# Tuning a minibinder against a PRD domain-containing protein

The binder covers a mostly helical surface of its target, a PRD domain-containing protein. Hydrophobic side chains fill the middle of this patch, and a loop rich in acidic residues runs along one edge.

Target sequence: MPQIQFCMIEDDLDPEVVTAQTIEIINRWLTDHQITQNDVQKAMLLSHVKAMVERAKTREKLPEVDPSLFDELSEQSLMLARKTVQLFNSLPMEEAYLLAVHYEVAIAN

Starting binder, 89 residues: SGLKLYKFLKRLFIWLVKKGYAEQLVKTVIEFIIEAKEMIEKELNISKEIKEMLDEIEEKLKNLDLDDEEELEELDKMMEEAIEKIENQ

Co-folded model of the target and the binder:
């Protein structure tokens, strides 16, 4: 069960603060699974999470993706991505697909 | 494997560009393709010819004009050729 859920709209949360908190949570998960990221991967993930947090507050929709493109991603990558999206009450689970690519690259290291 | 990741990222990259996704997302996928190239080079004993192909692809990806459909199609073909050569070495 998730311990934290960000209600960006209802609680009028600051996107910069939530972005930092989300990255901290993700880094704990990566450490727990013995996954490391290089500096480029860290920067790319931060940029993606920042955009996700902004969408959680604005309700701007991520363009529709074809889920079948992501059939080859590992279950671990998809699991981490779904857990990340679940931190937000206002994000659809479709957000997990592109985020999972970040985890798949990190796992491949 | 780096090759499996490279193949997946190529398909995603082409799809995103053809669908007209935001430039920043395409640039993110390009950076991941470069990461996968480096994984291939560490994991496999690739020939100098293949390495030169991958280096040329990297330069074209970094300088890609997203509005140039001919450049995109050429790049797609170059990446498919490189993948085939790696699989057949």
């Amino acid at each position: 069960m998730p311990q934290i859920q960000f209600c960006m709209i209802e609680d009028d949360l600051d996107p910069e603060v939530v972005t930092a908190q989300t990255i901290e949570i993700i880094n704990r998960w990566l450490t727990d699974h013995q996954i490391t990221q290089n500096d480029v991967q860290k920067a790319m993930l931060l940029s993606h999470v920042k955009a996700m947090v902004e969408r959680a507050k604005t309700r701007e929709k991520l363009p529709e993706v074809d889920p079948s493109l992501f059939d080859e991603l590992s279950e671990q990558s998809l699991m981490l991505a779904r857990k990340t999206v679940q931190l937000f009450n206002s994000l659809p689970m479709e957000e997990a697909y592109l985020l999972a690519v970040h985890y798949e690259v990190a796992i491949a290291n | 494997s780096g090759l499996k990741l490279y193949k997946f990222l190529k398909r995603l990259f082409i799809w995103l560009v053809k669908k007209g996704y935001a430039e920043q997302l395409v640039k993110t996928v390009i950076e991941f393709i470069i990461e996968a190239k480096e994984m291939i080079e560490k994991e496999l004993n690739i020939s100098k010819e293949i390495k030169e192909m991958l280096d040329e692809i990297e330069e074209k990806l970094k300088n890609l004009d997203l509005d140039d459909e001919e450049e995109l199609e050429e790049l797609d073909k170059m990446m498919e050729e490189a993948i085939e050569k790696i699989e057949n070495q």

All structures and effects described here come from computation and scoring of the interface, with nothing measured in the laboratory. Each mutant is built on, and compared with, the working design, meaning the best so far. Swapped residues always belong to the binder, and the partners they touch to the target.

## Leu5→Thr + Arg11→Phe + Phe32→Met

Leu5 touches the target's Val105, Arg11 forms a salt bridge with Glu72, and Phe32 sits among Met44, Val101, His102 and Val105. What happens when all three change?

Result: The mutant is expected to be a far weaker binder. It finds no reliable placement on the target, and no single swap can be blamed.

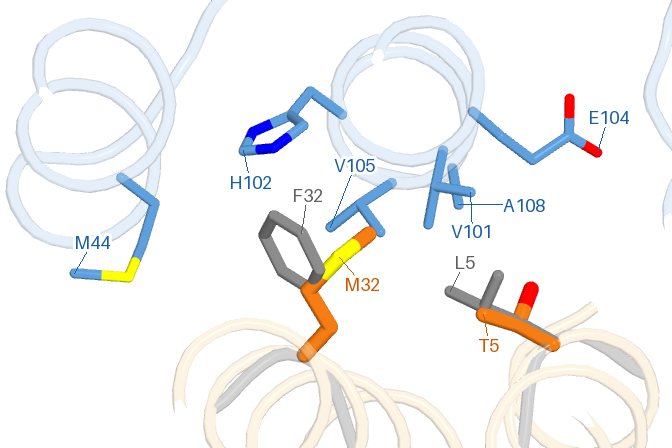
Phe32→Met and Leu5→Thr overlaid on the earlier pose, with old side chains gray, new ones orange, and target residues, including Met44 and Val105, blue. Here and below, any dashes link polar atoms that lie close in one sampled model; the text goes by what most predictions agree on, which may be fewer bonds.

## Phe32→Trp

Can a larger ring use the site that Phe32 occupies between the target's Met44, Val101, His102 and Val105?

Result: Predicted affinity is about the same, so phenylalanine stays. Tryptophan touches the same partners, suggesting that the site accepts extra bulk without rewarding it.

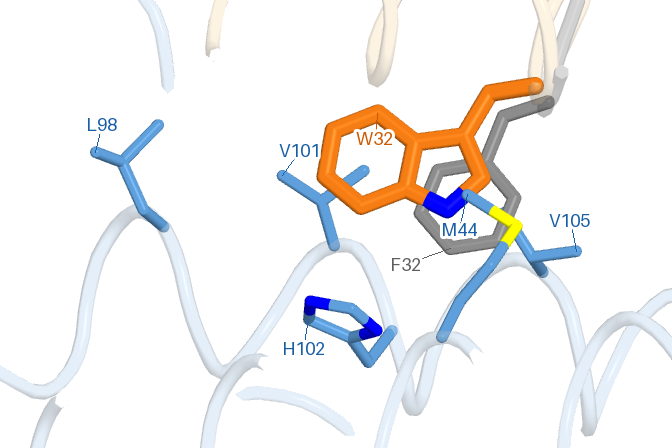
Phe32→Trp among target Met44, Val101, His102 and Val105.

## Leu5→His + Leu12→Gln + Leu25→Phe

Leu5 meets the target's Val105, Leu12 meets Phe70 and Val101, and Leu25 meets Leu98. How do two polar residues and a phenylalanine compare?

Result: This mutant is predicted to bind much more weakly. His5 shifts to Ala108, Phe25 shifts to His48 and Leu62, and Gln12 leaves Val101 and hydrogen-bonds to the Leu69 backbone. These contacts probably cannot repay the lost hydrophobic packing.

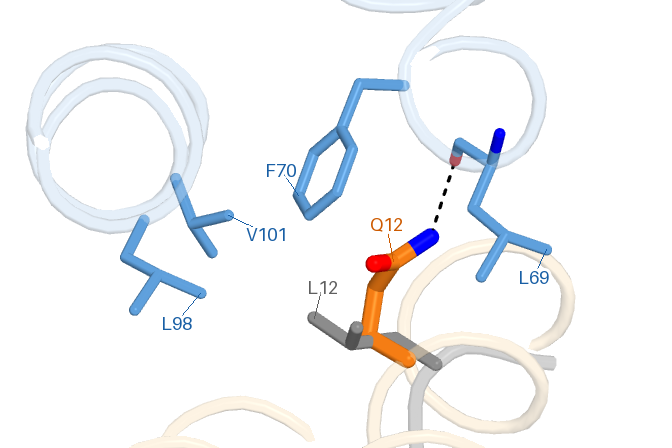
Leu12→Gln beside target Leu69, Phe70 and Val101.

## Arg11→Asn + Phe32→Ile + Glu35→Trp

Arg11 pairs with the target's Glu72, Phe32 fills the site by Met44, and Glu35 hydrogen-bonds to Asn38 and Gln41. What follows from shrinking the first two and enlarging the third?

Result: Predicted affinity is far lower. No dependable complex emerges, so contacts cannot explain the loss.

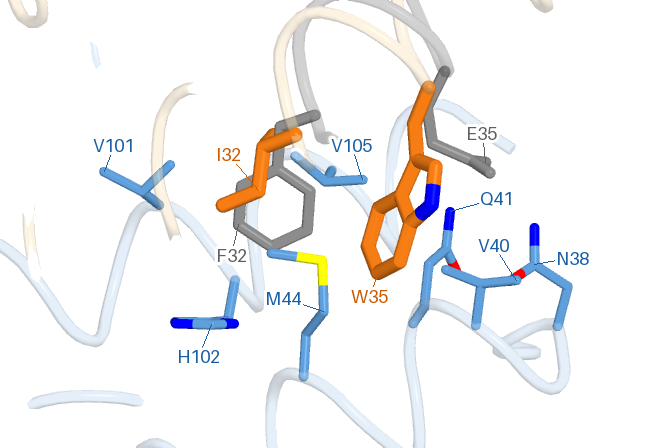
Phe32→Ile and Glu35→Trp with target Asn38, Gln41, Met44 and His102.

## Leu3→Ile + Phe8→Leu

Leu3 has no lasting partner, while Phe8 lies against the target's Phe70, Leu73 and Val101. Will branched aliphatic side chains serve at both positions?

Result: The mutant is inferior by the score. Ile3 still has no partner, Leu8 retains only Leu73, and the binder's Arg11 loses its salt bridge. The missing ring is the likelier cause.

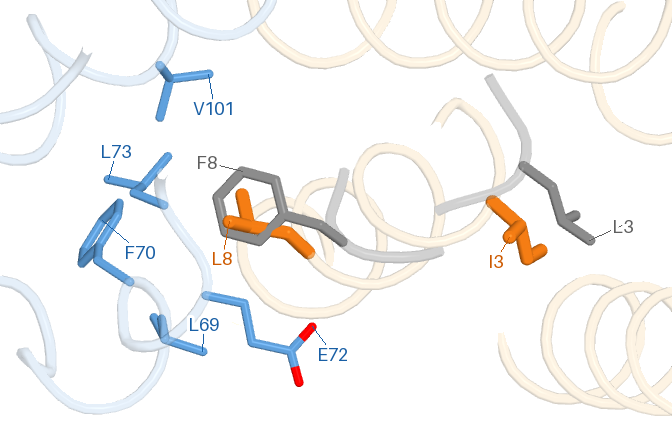
Phe8→Leu and Leu3→Ile with target Phe70, Leu73 and Val101.

## Leu9→Lys + Arg11→Gln + Leu25→His

Leu9 grazes the target's Val101, Arg11 pairs with Glu72, and Leu25 rests on Leu98. What comes of moving the positive charge and adding polarity?

Result: A much weaker binder is expected, and its position on the target is uncertain. Polar groups near hydrophobic surface may be costly, though the swaps cannot be separated.

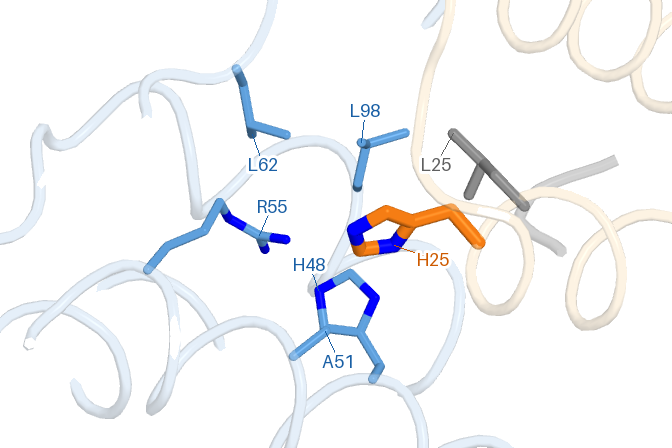
Leu25→His with target His48, Leu62 and Leu98.

## Phe8→Met + Trp15→Leu

Phe8 contacts the target's Phe70, Leu73 and Val101, and Trp15 covers Val65, Asp66 and Leu69. How do nonaromatic hydrophobic residues fare here?

Result: The pair is far inferior by the score. Met8 reaches only Leu73, and Leu15 only Leu69. Broad rings seem to span this target loop as smaller side chains cannot.

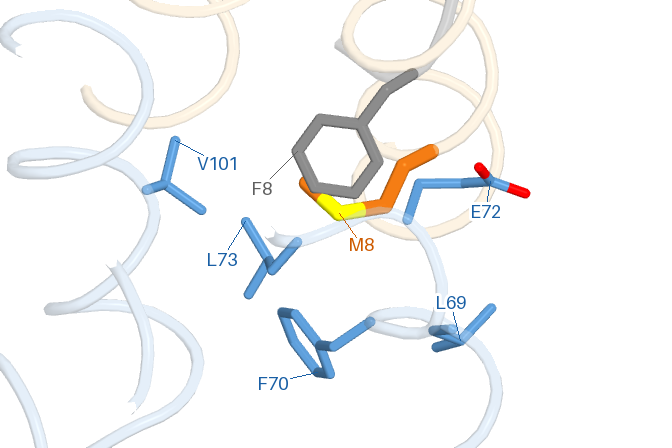
Phe8→Met near target Phe70, Leu73 and Val101.

## Arg11→Asn

Arg11 makes a salt bridge to the target's Glu72. What does a short, neutral replacement do on its own?

Result: Predicted affinity hardly moves, and arginine stays. Asn11 has no lasting contact, so the bridge appears dispensable, perhaps because water competes for the charges. The earlier loss involving this swap probably came from its companions.

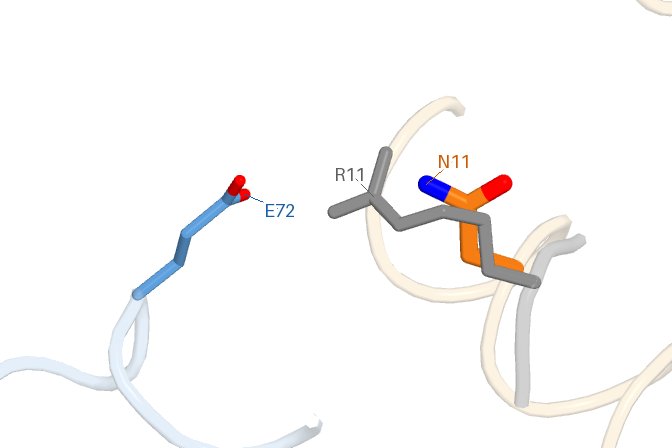
Arg11→Asn with target Glu72.

## Gln24→Tyr + Lys27→His

Gln24 only brushes the target's Ser47, and Lys27 has no regular partner. What if both become rings?

Result: The mutant is predicted to bind more tightly and becomes the working design. Tyr24 lies against Ala51 and hydrogen-bonds to Arg55, while His27 makes no lasting contact. Tyrosine plausibly extends the interface with both ring and hydroxyl, although neither swap is tested alone.

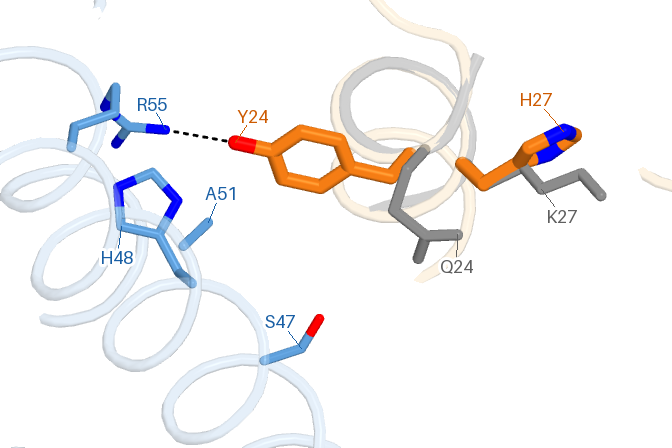
Gln24→Tyr and Lys27→His with target Ser47, His48, Ala51 and Arg55.

## Trp15→His + Glu35→Arg

Trp15 covers the target's Val65, Asp66 and Leu69, and Glu35 bonds to Asn38 and Gln41. How does a smaller ring combine with a reversed charge?

Result: Predicted affinity is lower. His15 keeps only Leu69, and Arg35 trades both former partners for a hydrogen bond to Asn109. Either change could account for the decline.

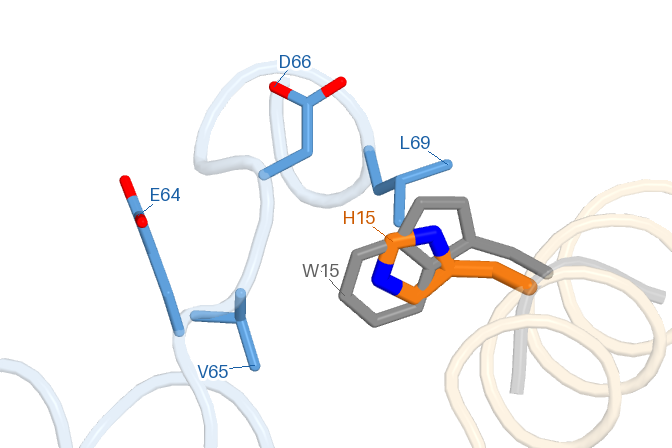
Trp15→His beside target Val65, Asp66 and Leu69.

## Leu12→Ser + Tyr21→Phe + Met39→Leu

Leu12 touches the target's Phe70 and Val101, and Met39 touches Ala108. Tyr21 rests on Pro63 and hydrogen-bonds to the backbone of Pro63 and Glu64. What does shortening all three do?

Result: Binding is predicted to be far weaker. Ser12 scarcely reaches Phe70, Leu39 loses contact, and Phe21 meets Pro63 and Leu98 without the hydrogen bonds. A gap left at position 12 is one likely cause.

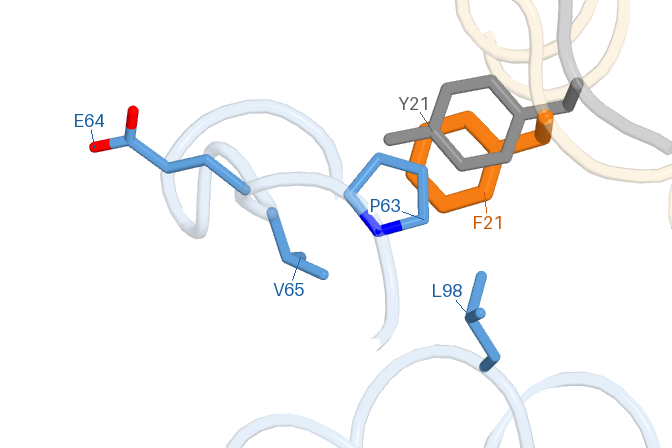
Tyr21→Phe with target Pro63, Glu64 and Leu98.

## Phe8→Lys

Phe8 nestles against the target's Phe70, Leu73 and Val101, with acidic residues nearby. Would a positive charge suit this spot?

Result: This mutant is expected to be a much weaker binder. Lys8 forms a salt bridge with Glu104 and a hydrogen bond to the Glu72 backbone, but abandons the ring's partners. The lone swap suggests that hydrophobic packing here outweighs charge pairing.

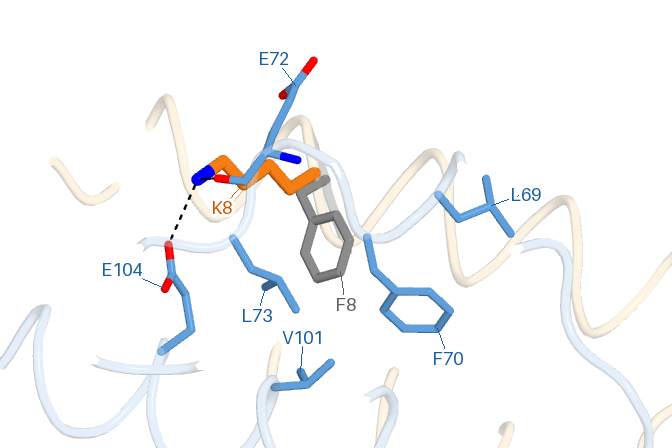
Phe8→Lys among target Phe70, Glu72, Leu73 and Glu104.

## Glu35→Gln

Glu35 hydrogen-bonds to the target's Asn38 and Gln41. What happens if its shape stays but its charge goes?

Result: Predicted affinity is higher, and Gln35 joins the working design. The partners are unchanged, so contacts alone do not explain the gain. A neutral amide may be cheaper to withdraw from water than a carboxylate.

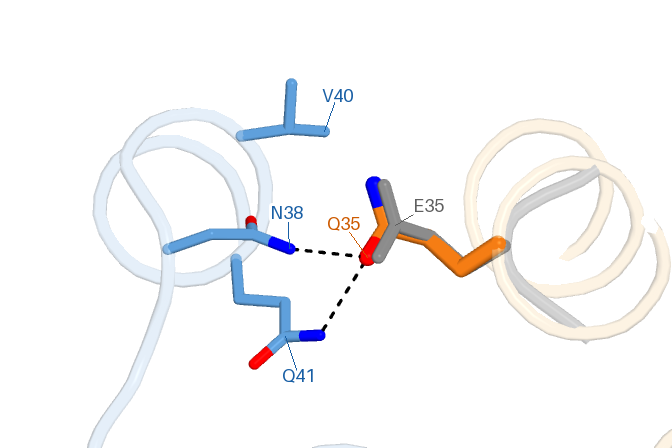
Glu35→Gln beside target Asn38, Val40 and Gln41.

## Leu9→Ile + Leu12→Met

Leu9 skims the target's Val101, while Leu12 presses against Phe70 and Val101. Do two conservative swaps matter?

Result: The mutant is far inferior by the score. Ile9 grazes Val105 and Met12 keeps leucine's partners, but the binder's Tyr24 loses Ala51 and Arg55, and its Thr28 loses Met44. Altered shapes on the binder's first helix may displace its second.

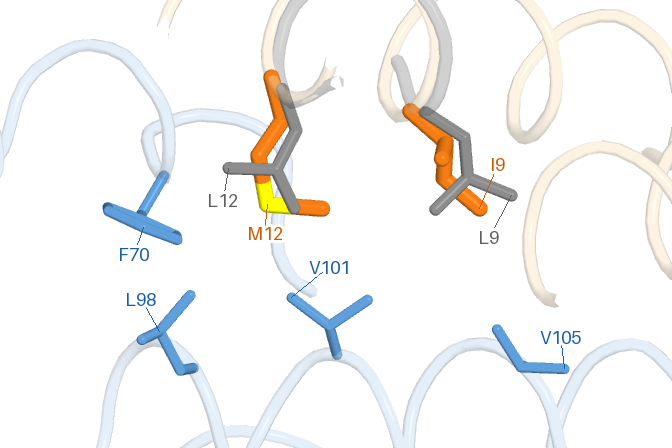
Leu12→Met and Leu9→Ile with target Phe70, Val101 and Val105.

## Tyr21→Phe + Leu25→Ile + Thr28→Ser

Tyr21 bonds to the target's backbone at Pro63 and Glu64, Leu25 touches Leu98, and Thr28 touches Met44. How do three small adjustments add up?

Result: A stronger binder is expected, and all three swaps enter the working design. Phe21 gives up the hydrogen bonds, keeps its contact with Pro63 and adds Leu98, while Ile25 and Ser28 retain their partners. The group may fit better around Leu98. Tyr21→Phe also appeared in an earlier losing mutant, whose other swaps now look more suspect.

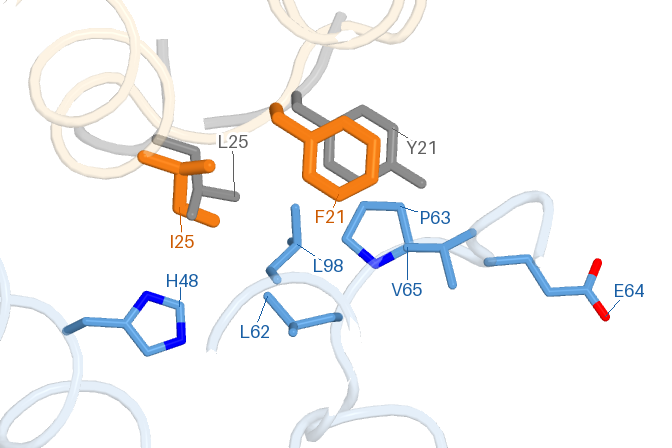
Tyr21→Phe and Leu25→Ile with target Leu62, Pro63 and Leu98.

## Trp15→Phe + Gln35→Asp

Trp15 now covers the target's Val65 and Leu69, and Gln35 bonds to Asn38 and Gln41. What do a smaller ring and a short acid bring?

Result: The score is about level, so neither swap is kept. Phe15 holds both partners and seems an adequate substitute. Asp35 bonds only to Gln41, so a charge appears tolerable here, unless the two swaps offset each other.

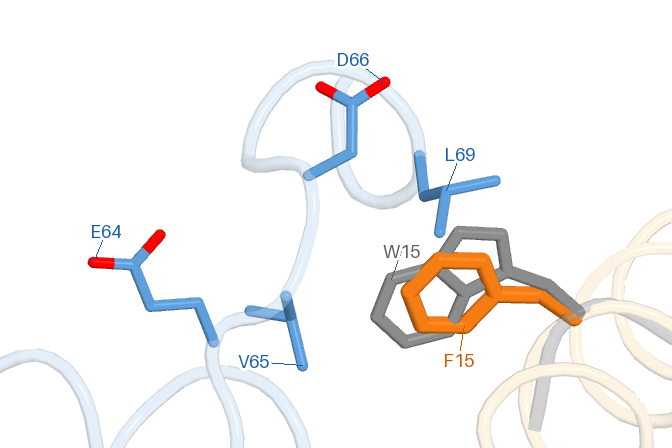
Trp15→Phe beside target Val65 and Leu69.

## The final design and its interface

The best design carries Tyr21→Phe + Gln24→Tyr + Leu25→Ile + Lys27→His + Thr28→Ser + Glu35→Gln. It is predicted to bind far more tightly than the start, with a confidently modelled interface.

Final sequence: SGLKLYKFLKRLFIWLVKKGFAEYIVHSVIEFIIQAKEMIEKELNISKEIKEMLDEIEEKLKNLDLDDEEELEELDKMMEEAIEKIENQ

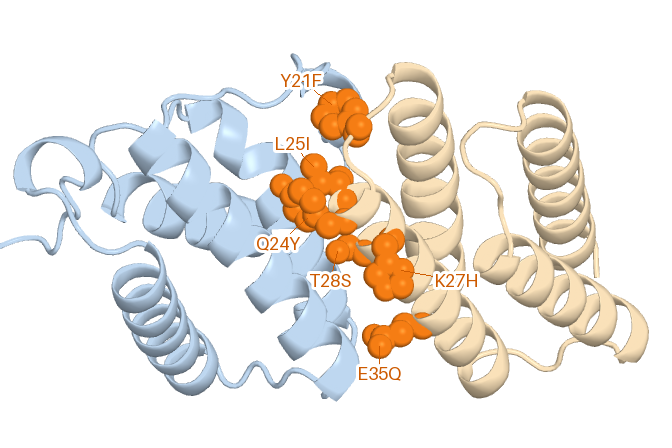
The final complex, with the target pale blue, the binder pale orange and side chains that differ from the start as orange spheres.

On the binder's first helix, the predictions favor Phe8 and Leu12 against the target's Phe70 and Val101, and a hydrophobic ring at position 15 over Val65 and Leu69. Beyond it, they favor hydrophobic residues at 21 and 25 around the target's Leu98, and a large aromatic at 32 among Met44, Val101, His102 and Val105.

The favored polar contacts run from binder Tyr24 to target Arg55, and from binder Gln35 to target Asn38 and Gln41. The salt bridge from binder Arg11 seems optional.

The predictions argue against removing the ring at position 8 and, on evidence from combined swaps, against reshaping Leu9 and Leu12 or putting polar residues over the target's hydrophobic center.